Biochemist: The target is holo-[acyl-carrier-protein] synthase from the Terrabacteria group: MEVGIDVIEIDRIQQTLERFGDRFLRRVYTERERERYGRRPAELAARFAAKEAVMKALGTGVRGIRWRDIEVLPNRRGKPIVVLHDTAAARAAHLGLTHFSISLTHSRSVAMAVVVATKRAPMDGEADGS

The starting binder is a nanobody: EVQLVESGGGVVQPGGSLRLSCAASGFTFGLYIDYWYRQAAGIERELIAAIDIFGDTNYVDSVKGRFTISRDNSENTMYLQMNSLRAEDTGLYYCARKLLLRALPDIGDIIIWGQGTLVTVSS

Computed backbone of the complex, before any changes:
Amino acid sequence: MEVGIDVIEIDRIQQTLERFGDRFLRRVYTERERERYGRRPAELAARFAAKEAVMKALGTGVRGIRWRDIEVLPNRRGKPIVVLHDTAAARAAHLGLTHFSISLTHSRSVAMAVVVATKRAPMDGEADGS
Amino acid sequence: EVQLVESGGGVVQPGGSLRLSCAASGFTFGLYIDYWYRQAAGIERELIAAIDIFGDTNYVDSVKGRFTISRDNSENTMYLQMNSLRAEDTGLYYCARKLLLRALPDIGDIIIWGQGTLVTVSS
């Protein structure tokens, strides 16, 4: 079992959006994340924290993993689900991690994410809505 | 904890070249702007080169065309290639990293500094 946690200030996401605009969004977020959250700084901050939390759960040697290799989208019931792509998926497979559980929250000023990575197969109710 | 360590400084003749390295250690996943600064004796530390989160570079006029900043994210290292060195380039060279989007309870939007590496251009 591996655990990651991260916290980020929402206004830092806002400042980065003001400075770099759409280039920042395309660097960090997938097209599906941008469509859903691209105008919602608190939700962007929570997803950024989630990506960092996943990187922490994957441990040292995370070089070569892109931000967009870690995708966080709601399932049909609105629960956030982690989808790993490319080198992030390969790193998870190397570590024998098959399921990533995530919880997100934010206040007015900060966003937080926690990730638990396990070797167990996911239960049906925890699968994403895709 | 993130740390920056410079290397590659030394003594070189005018017209010569040096390549400085700046290795980052610790958890460095994030969005960064990276810088090279230099400090000559009796002068305030000056910015000389920057590379932003997208790899776009900027230089002060005095080093344009002679110095090149670069970054290898896979090795978590940045570089300063210095060519056509002059006596006025002598000084202590620092790398710095601005953490745009890494928030720990104790760390906001701060610049992390290396300890510096000495470059001496002999006259």

What is the site like?

Structural biologist: It is mostly helical. The target offers hydrophobic side chains, including Phe20, Phe24, Phe48 and Trp67, among charged ones such as Arg12, Arg19, Arg23, Arg27 and Glu52. Numbering is sequential along each chain, not by an antibody scheme. Every structure and binding effect here is computed, not measured.

Biochemist: What does G30D do in the binder's CDR1?

Structural biologist: It is predicted to strengthen binding and becomes the incumbent, the design that further swaps build on. The start has no reliable pose, whereas this variant settles with Asp30 grazing the target's Arg27 and Trp67. Such light contact hardly explains the gain.

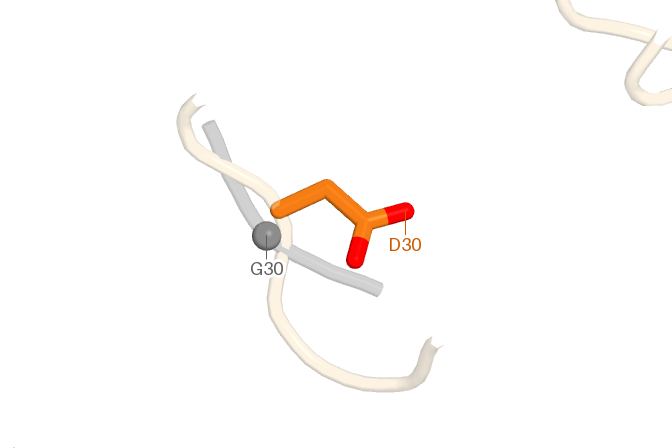
G30D, with the old residue gray and the new orange; target residues, blue in close-ups, are too distant to appear here. Dashes in these pictures mark polar contacts in a single prediction; the text follows the consensus of the predictions, so the two can differ.

Biochemist: And F29M+L101E+I107H?

Structural biologist: It is far inferior by the score, with no dependable pose. In the incumbent, Phe29 rests on the target's Trp67, Ile107 has no steady partner, and CDR3's Leu101 nestles among target residues including Ile8, Ile13, Phe24 and Phe48. Burying a carboxylate there is probably costly, though that swap isn't isolated.

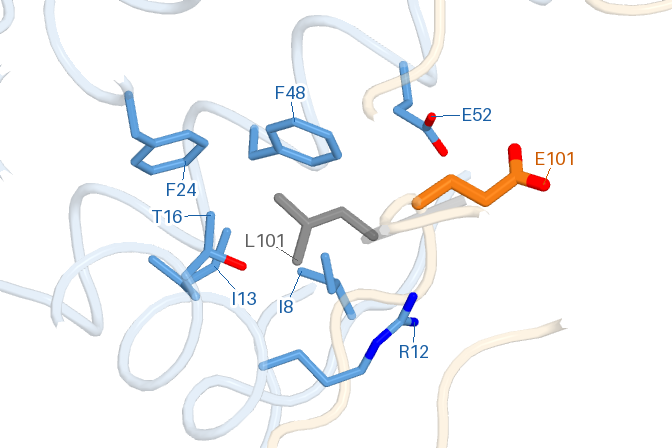
L101E amid target residues including Ile8, Ile13, Phe24 and Phe48.

Biochemist: What about F54D+D106K?

Structural biologist: Predicted binding weakens sharply, and the placement becomes uncertain. CDR2's Phe54 lies against the target's Phe20, Arg23 and Arg27, while Asp106 only brushes its Glu9. Aspartate might suit the arginines, but probably cannot replace the ring's packing.

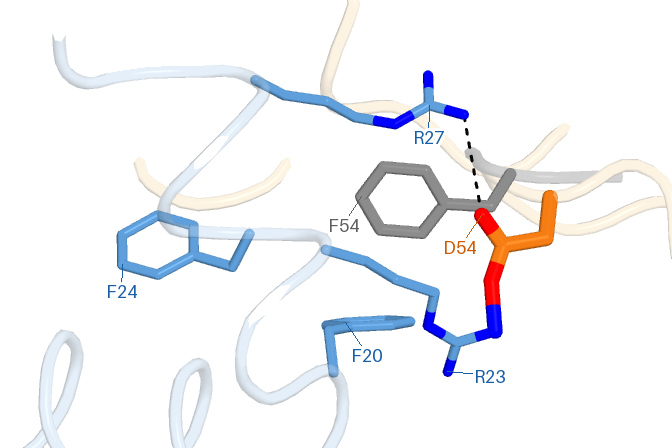
F54D with the target's Phe20, Arg23, Phe24 and Arg27.

Biochemist: How does F29Y+D30S+A103G fare?

Structural biologist: It is far superior by the score, and all three swaps carry forward. Tyr29 keeps an aromatic ring against the target's Trp67, and Ser30 hydrogen-bonds to that tryptophan. Gly103, like the alanine, skims the target's Arg12, while the binder's Pro105 and Asp106 gain contacts with target Glu9. Glycine may let CDR3 settle differently, but no single swap can take the credit.

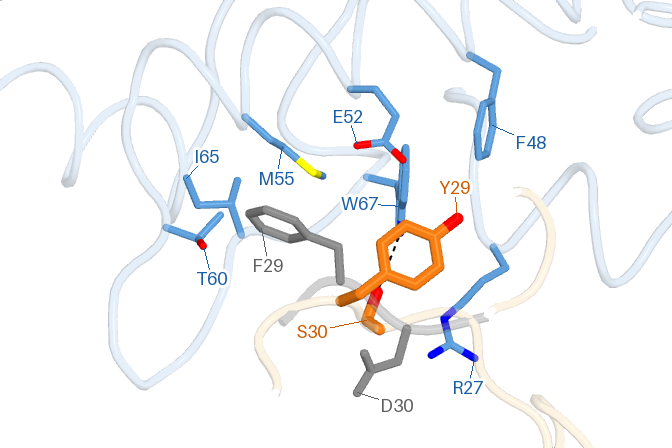
F29Y+D30S near the target's Arg27, Met55 and Trp67.

Biochemist: And Y29L+L31I+G103Y?

Structural biologist: It is predicted to weaken binding greatly, leaving no clear pose. The incumbent's Leu31 fits against the target's Val28, Phe48 and Trp67. Isoleucine branches nearer the backbone and may fit poorly, though losing Tyr29's ring or enlarging Gly103 could also matter.

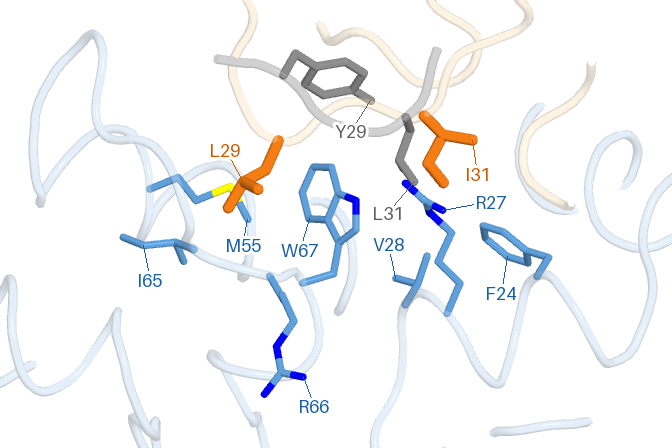
Y29L+L31I with the target's Phe24, Arg27, Val28 and Trp67.

Biochemist: What happens with D52W+L101F+P105K?

Structural biologist: The variant is much inferior by the score and cannot be placed reliably. The incumbent's Asp52 sits against target Phe20, Leu101 occupies the hydrophobic pocket, and Pro105 meets target Val7 and Glu9. Larger rings may overcrowd the interface, and losing proline may loosen CDR3.

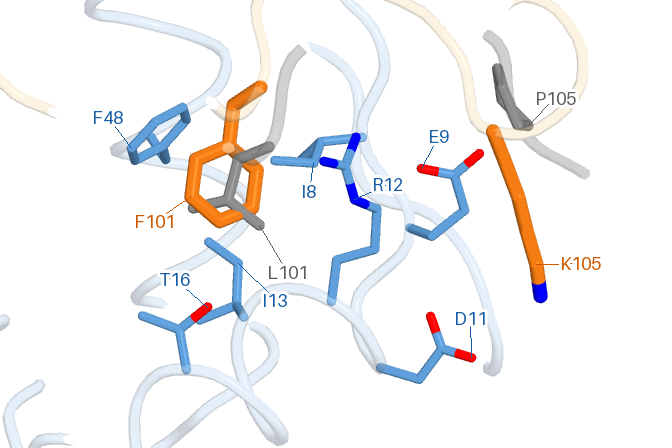
L101F+P105K near the target's Ile8, Glu9, Arg12 and Phe48.

Biochemist: And Y29D+S30G?

Structural biologist: It is predicted to weaken binding. Asp29 gains a salt bridge and Gly30 a backbone hydrogen bond, both with the target's Arg27, but they give up the packing and hydrogen bond with its Trp67. The binder's Leu31 also trades target Phe48 for Phe20 and Phe24. The new contacts apparently don't repay those losses.

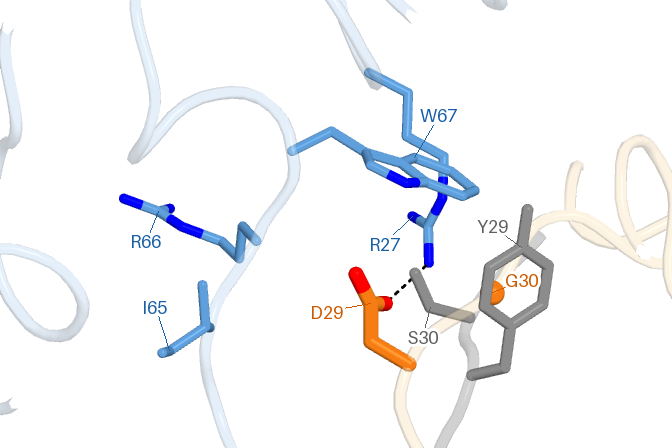
Y29D+S30G with the target's Arg27, Ile65, Arg66 and Trp67.

Biochemist: What of L31I+G103L+P105Q?

Structural biologist: By the score it is far inferior. The pose shifts: Ile31 leaves the target's Val28 and Phe48 for Phe20 and Arg27, and Leu103 reaches its Met55, Val62 and Trp67. Gln105 lacks the proline's packing, and Leu101 loses target Ile8. New hydrophobic contacts seem a poor exchange for the previous fit.

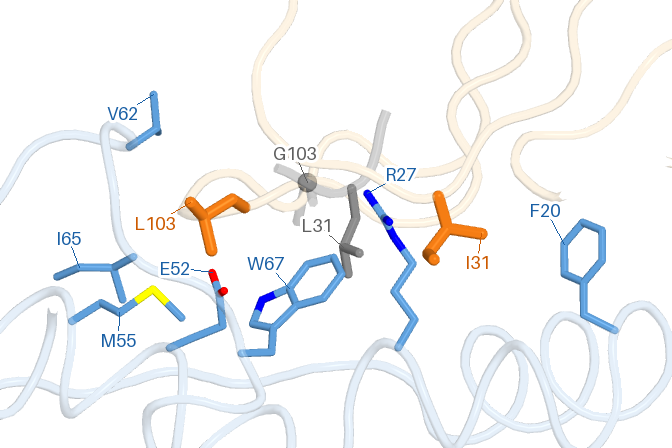
L31I+G103L near the target's Phe20, Arg27, Met55, Val62 and Trp67.

Biochemist: What does I33R do?

Structural biologist: It weakens predicted binding severely, and no trustworthy pose remains. CDR1's Ile33 only brushes the target's Arg19 and Phe20, so I suspect added bulk or repulsion from Arg19 more than lost packing.

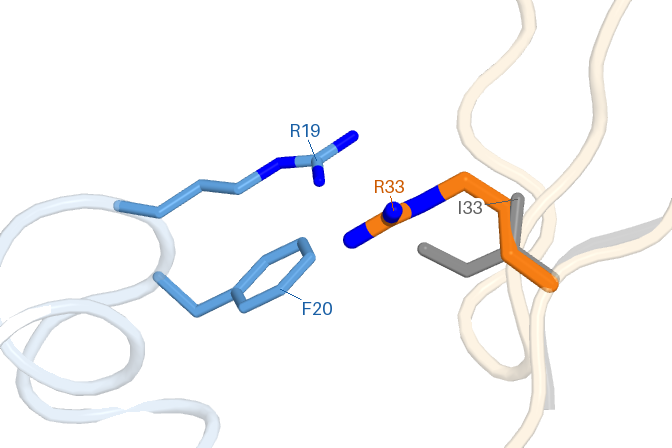
I33R beside the target's Arg19 and Phe20.

Biochemist: And T28S?

Structural biologist: It is inferior by the score. CDR1's Thr28 grazes the target's Thr60 and Gly61, while serine, a methyl group smaller, grazes Gly61 and Arg63. These faint contacts don't explain the drop.

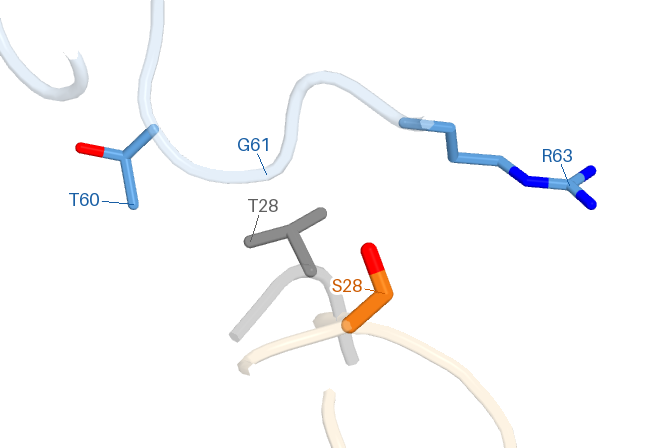
T28S with the target's Thr60, Gly61 and Arg63.

Biochemist: How about L31F+L100Q+L101S?

Structural biologist: Binding is predicted to weaken greatly, with no settled pose. All three leucines meet hydrophobic target surface, Leu100 at Phe20. Polar glutamine and serine probably cover it poorly, and phenylalanine may be too large at position 31.

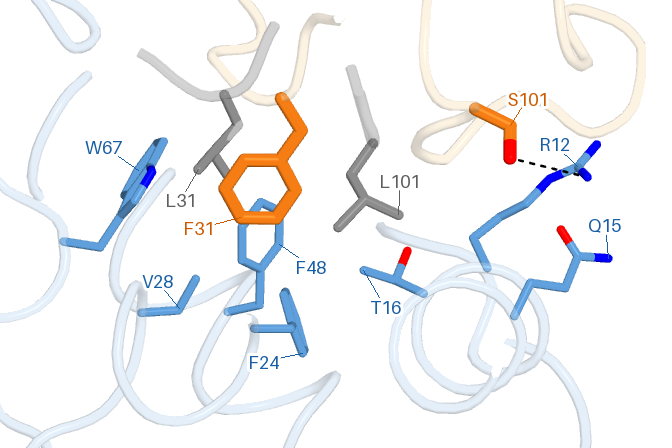
L31F+L101S near the target's Phe24, Val28, Phe48 and Trp67.

Biochemist: And L31V+D52T+R102G?

Structural biologist: That is far inferior by the score, and its placement is unresolved. Glycine removes the salt bridge from CDR3's Arg102 to the target's Glu52, valine shortens the reach toward its Phe48, and threonine changes the side chain facing its Phe20. Any of these could contribute.

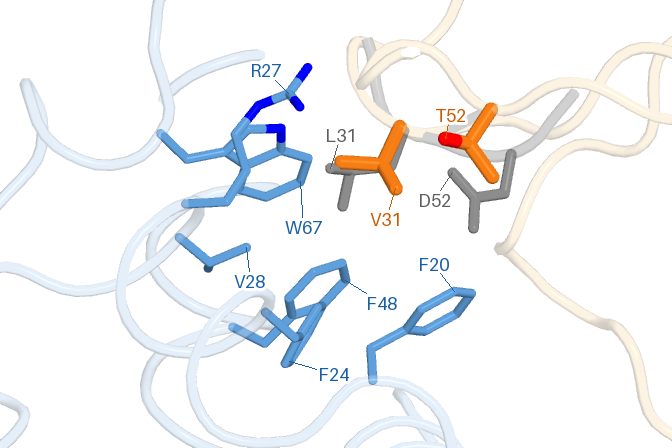
L31V+D52T with the target's Phe20, Val28, Phe48 and Trp67.

Biochemist: What comes of R102H+D109W?

Structural biologist: It is predicted to weaken binding substantially. The incumbent's Arg102 and Asp109 form salt bridges with the target's Glu52 and Arg12, respectively. Histidine makes only glancing contact and tryptophan finds no steady partner, suggesting that one or both charge pairs matter.

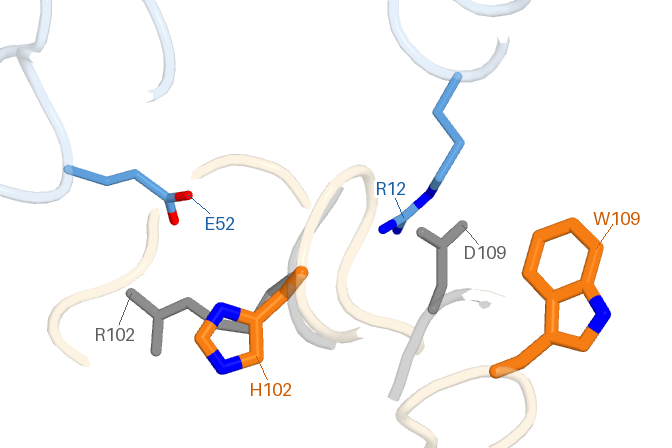
R102H+D109W with the target's Arg12 and Glu52.

Biochemist: And S30D+I107G?

Structural biologist: It is superior by the score and becomes the incumbent. Asp30 keeps the hydrogen bond to the target's Trp67 and adds a salt bridge and backbone hydrogen bond with its Arg27. Aspartate only grazes those residues in the G30D variant, so its surroundings seem important. Gly107 makes a backbone hydrogen bond to the target's Arg12, where isoleucine has no lasting contact. Either swap may supply the gain.

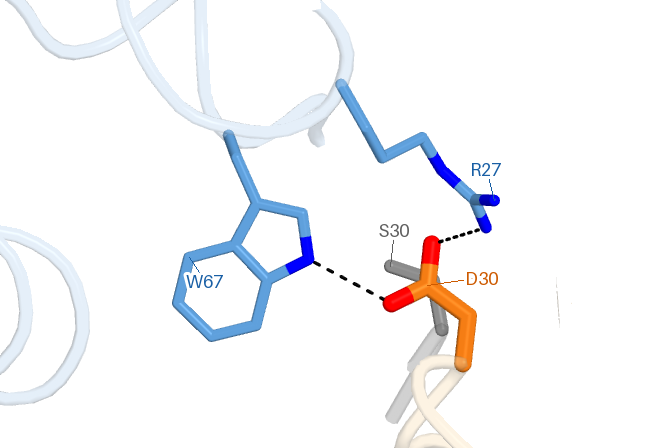
S30D beside the target's Arg27 and Trp67.

Biochemist: What about D52T+G108L?

Structural biologist: Predicted binding weakens sharply. Thr52 still lies against the target's Phe20, but Leu108 loses glycine's backbone hydrogen bond to its Arg12, and the pose shifts. CDR3 may need glycine's small size or backbone freedom there, though the swaps aren't separated.

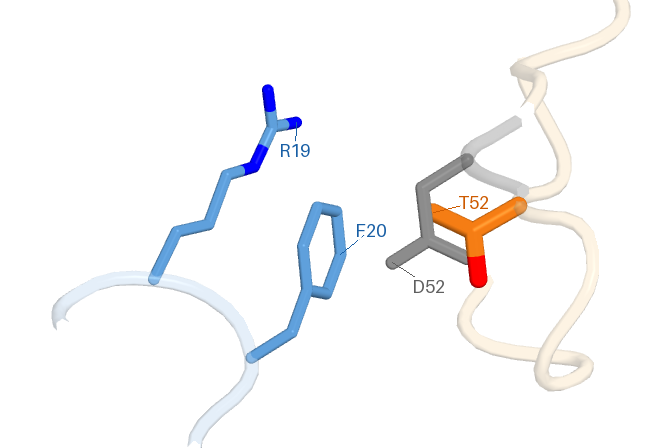
D52T with the target's Arg19 and Phe20.

Biochemist: Which design ranks highest overall?

Structural biologist: The incumbent, carrying F29Y+G30D+A103G+I107G, is far superior to the start by the score and has a confidently predicted interface: EVQLVESGGGVVQPGGSLRLSCAASGFTYDLYIDYWYRQAAGIERELIAAIDIFGDTNYVDSVKGRFTISRDNSENTMYLQMNSLRAEDTGLYYCARKLLLRGLPDGGDIIIWGQGTLVTVSS

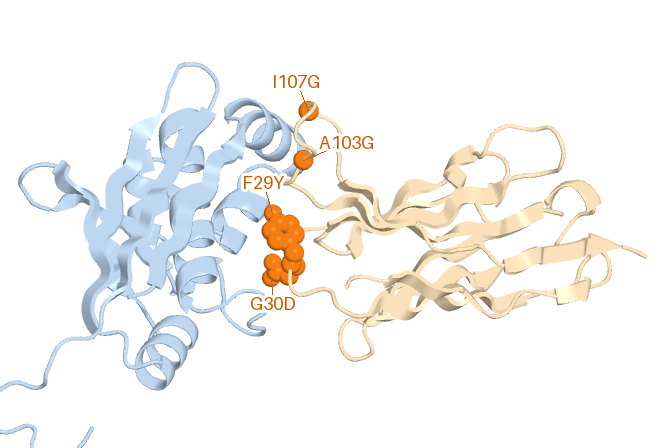
The whole complex, with the target pale blue, the binder pale orange and side chains differing from the start as orange spheres.

Biochemist: So what does this target want from a binder?

Structural biologist: The predictions favor a closely fitted hydrophobic core: the binder's Tyr29 and Leu31 on the target's Trp67, Leu31 and Leu101 on its Phe48, and Phe54 and Leu100 on its Phe20. Around that, they favor complementary charges, with the binder's Asp30, Asp56, Asp109 and Arg102 pairing with the target's Arg27, Arg23, Arg12 and Glu52, respectively. Glycines at binder positions 107 and 108 suit backbone bonding to Arg12, and threonine is preferred over serine at 28.

They disfavor arginine at binder position 33, resizing the core leucines, making the core polar, and giving up CDR3's salt bridges. Most of that rests on combined swaps, so the pattern is firmer than the verdict on any one position.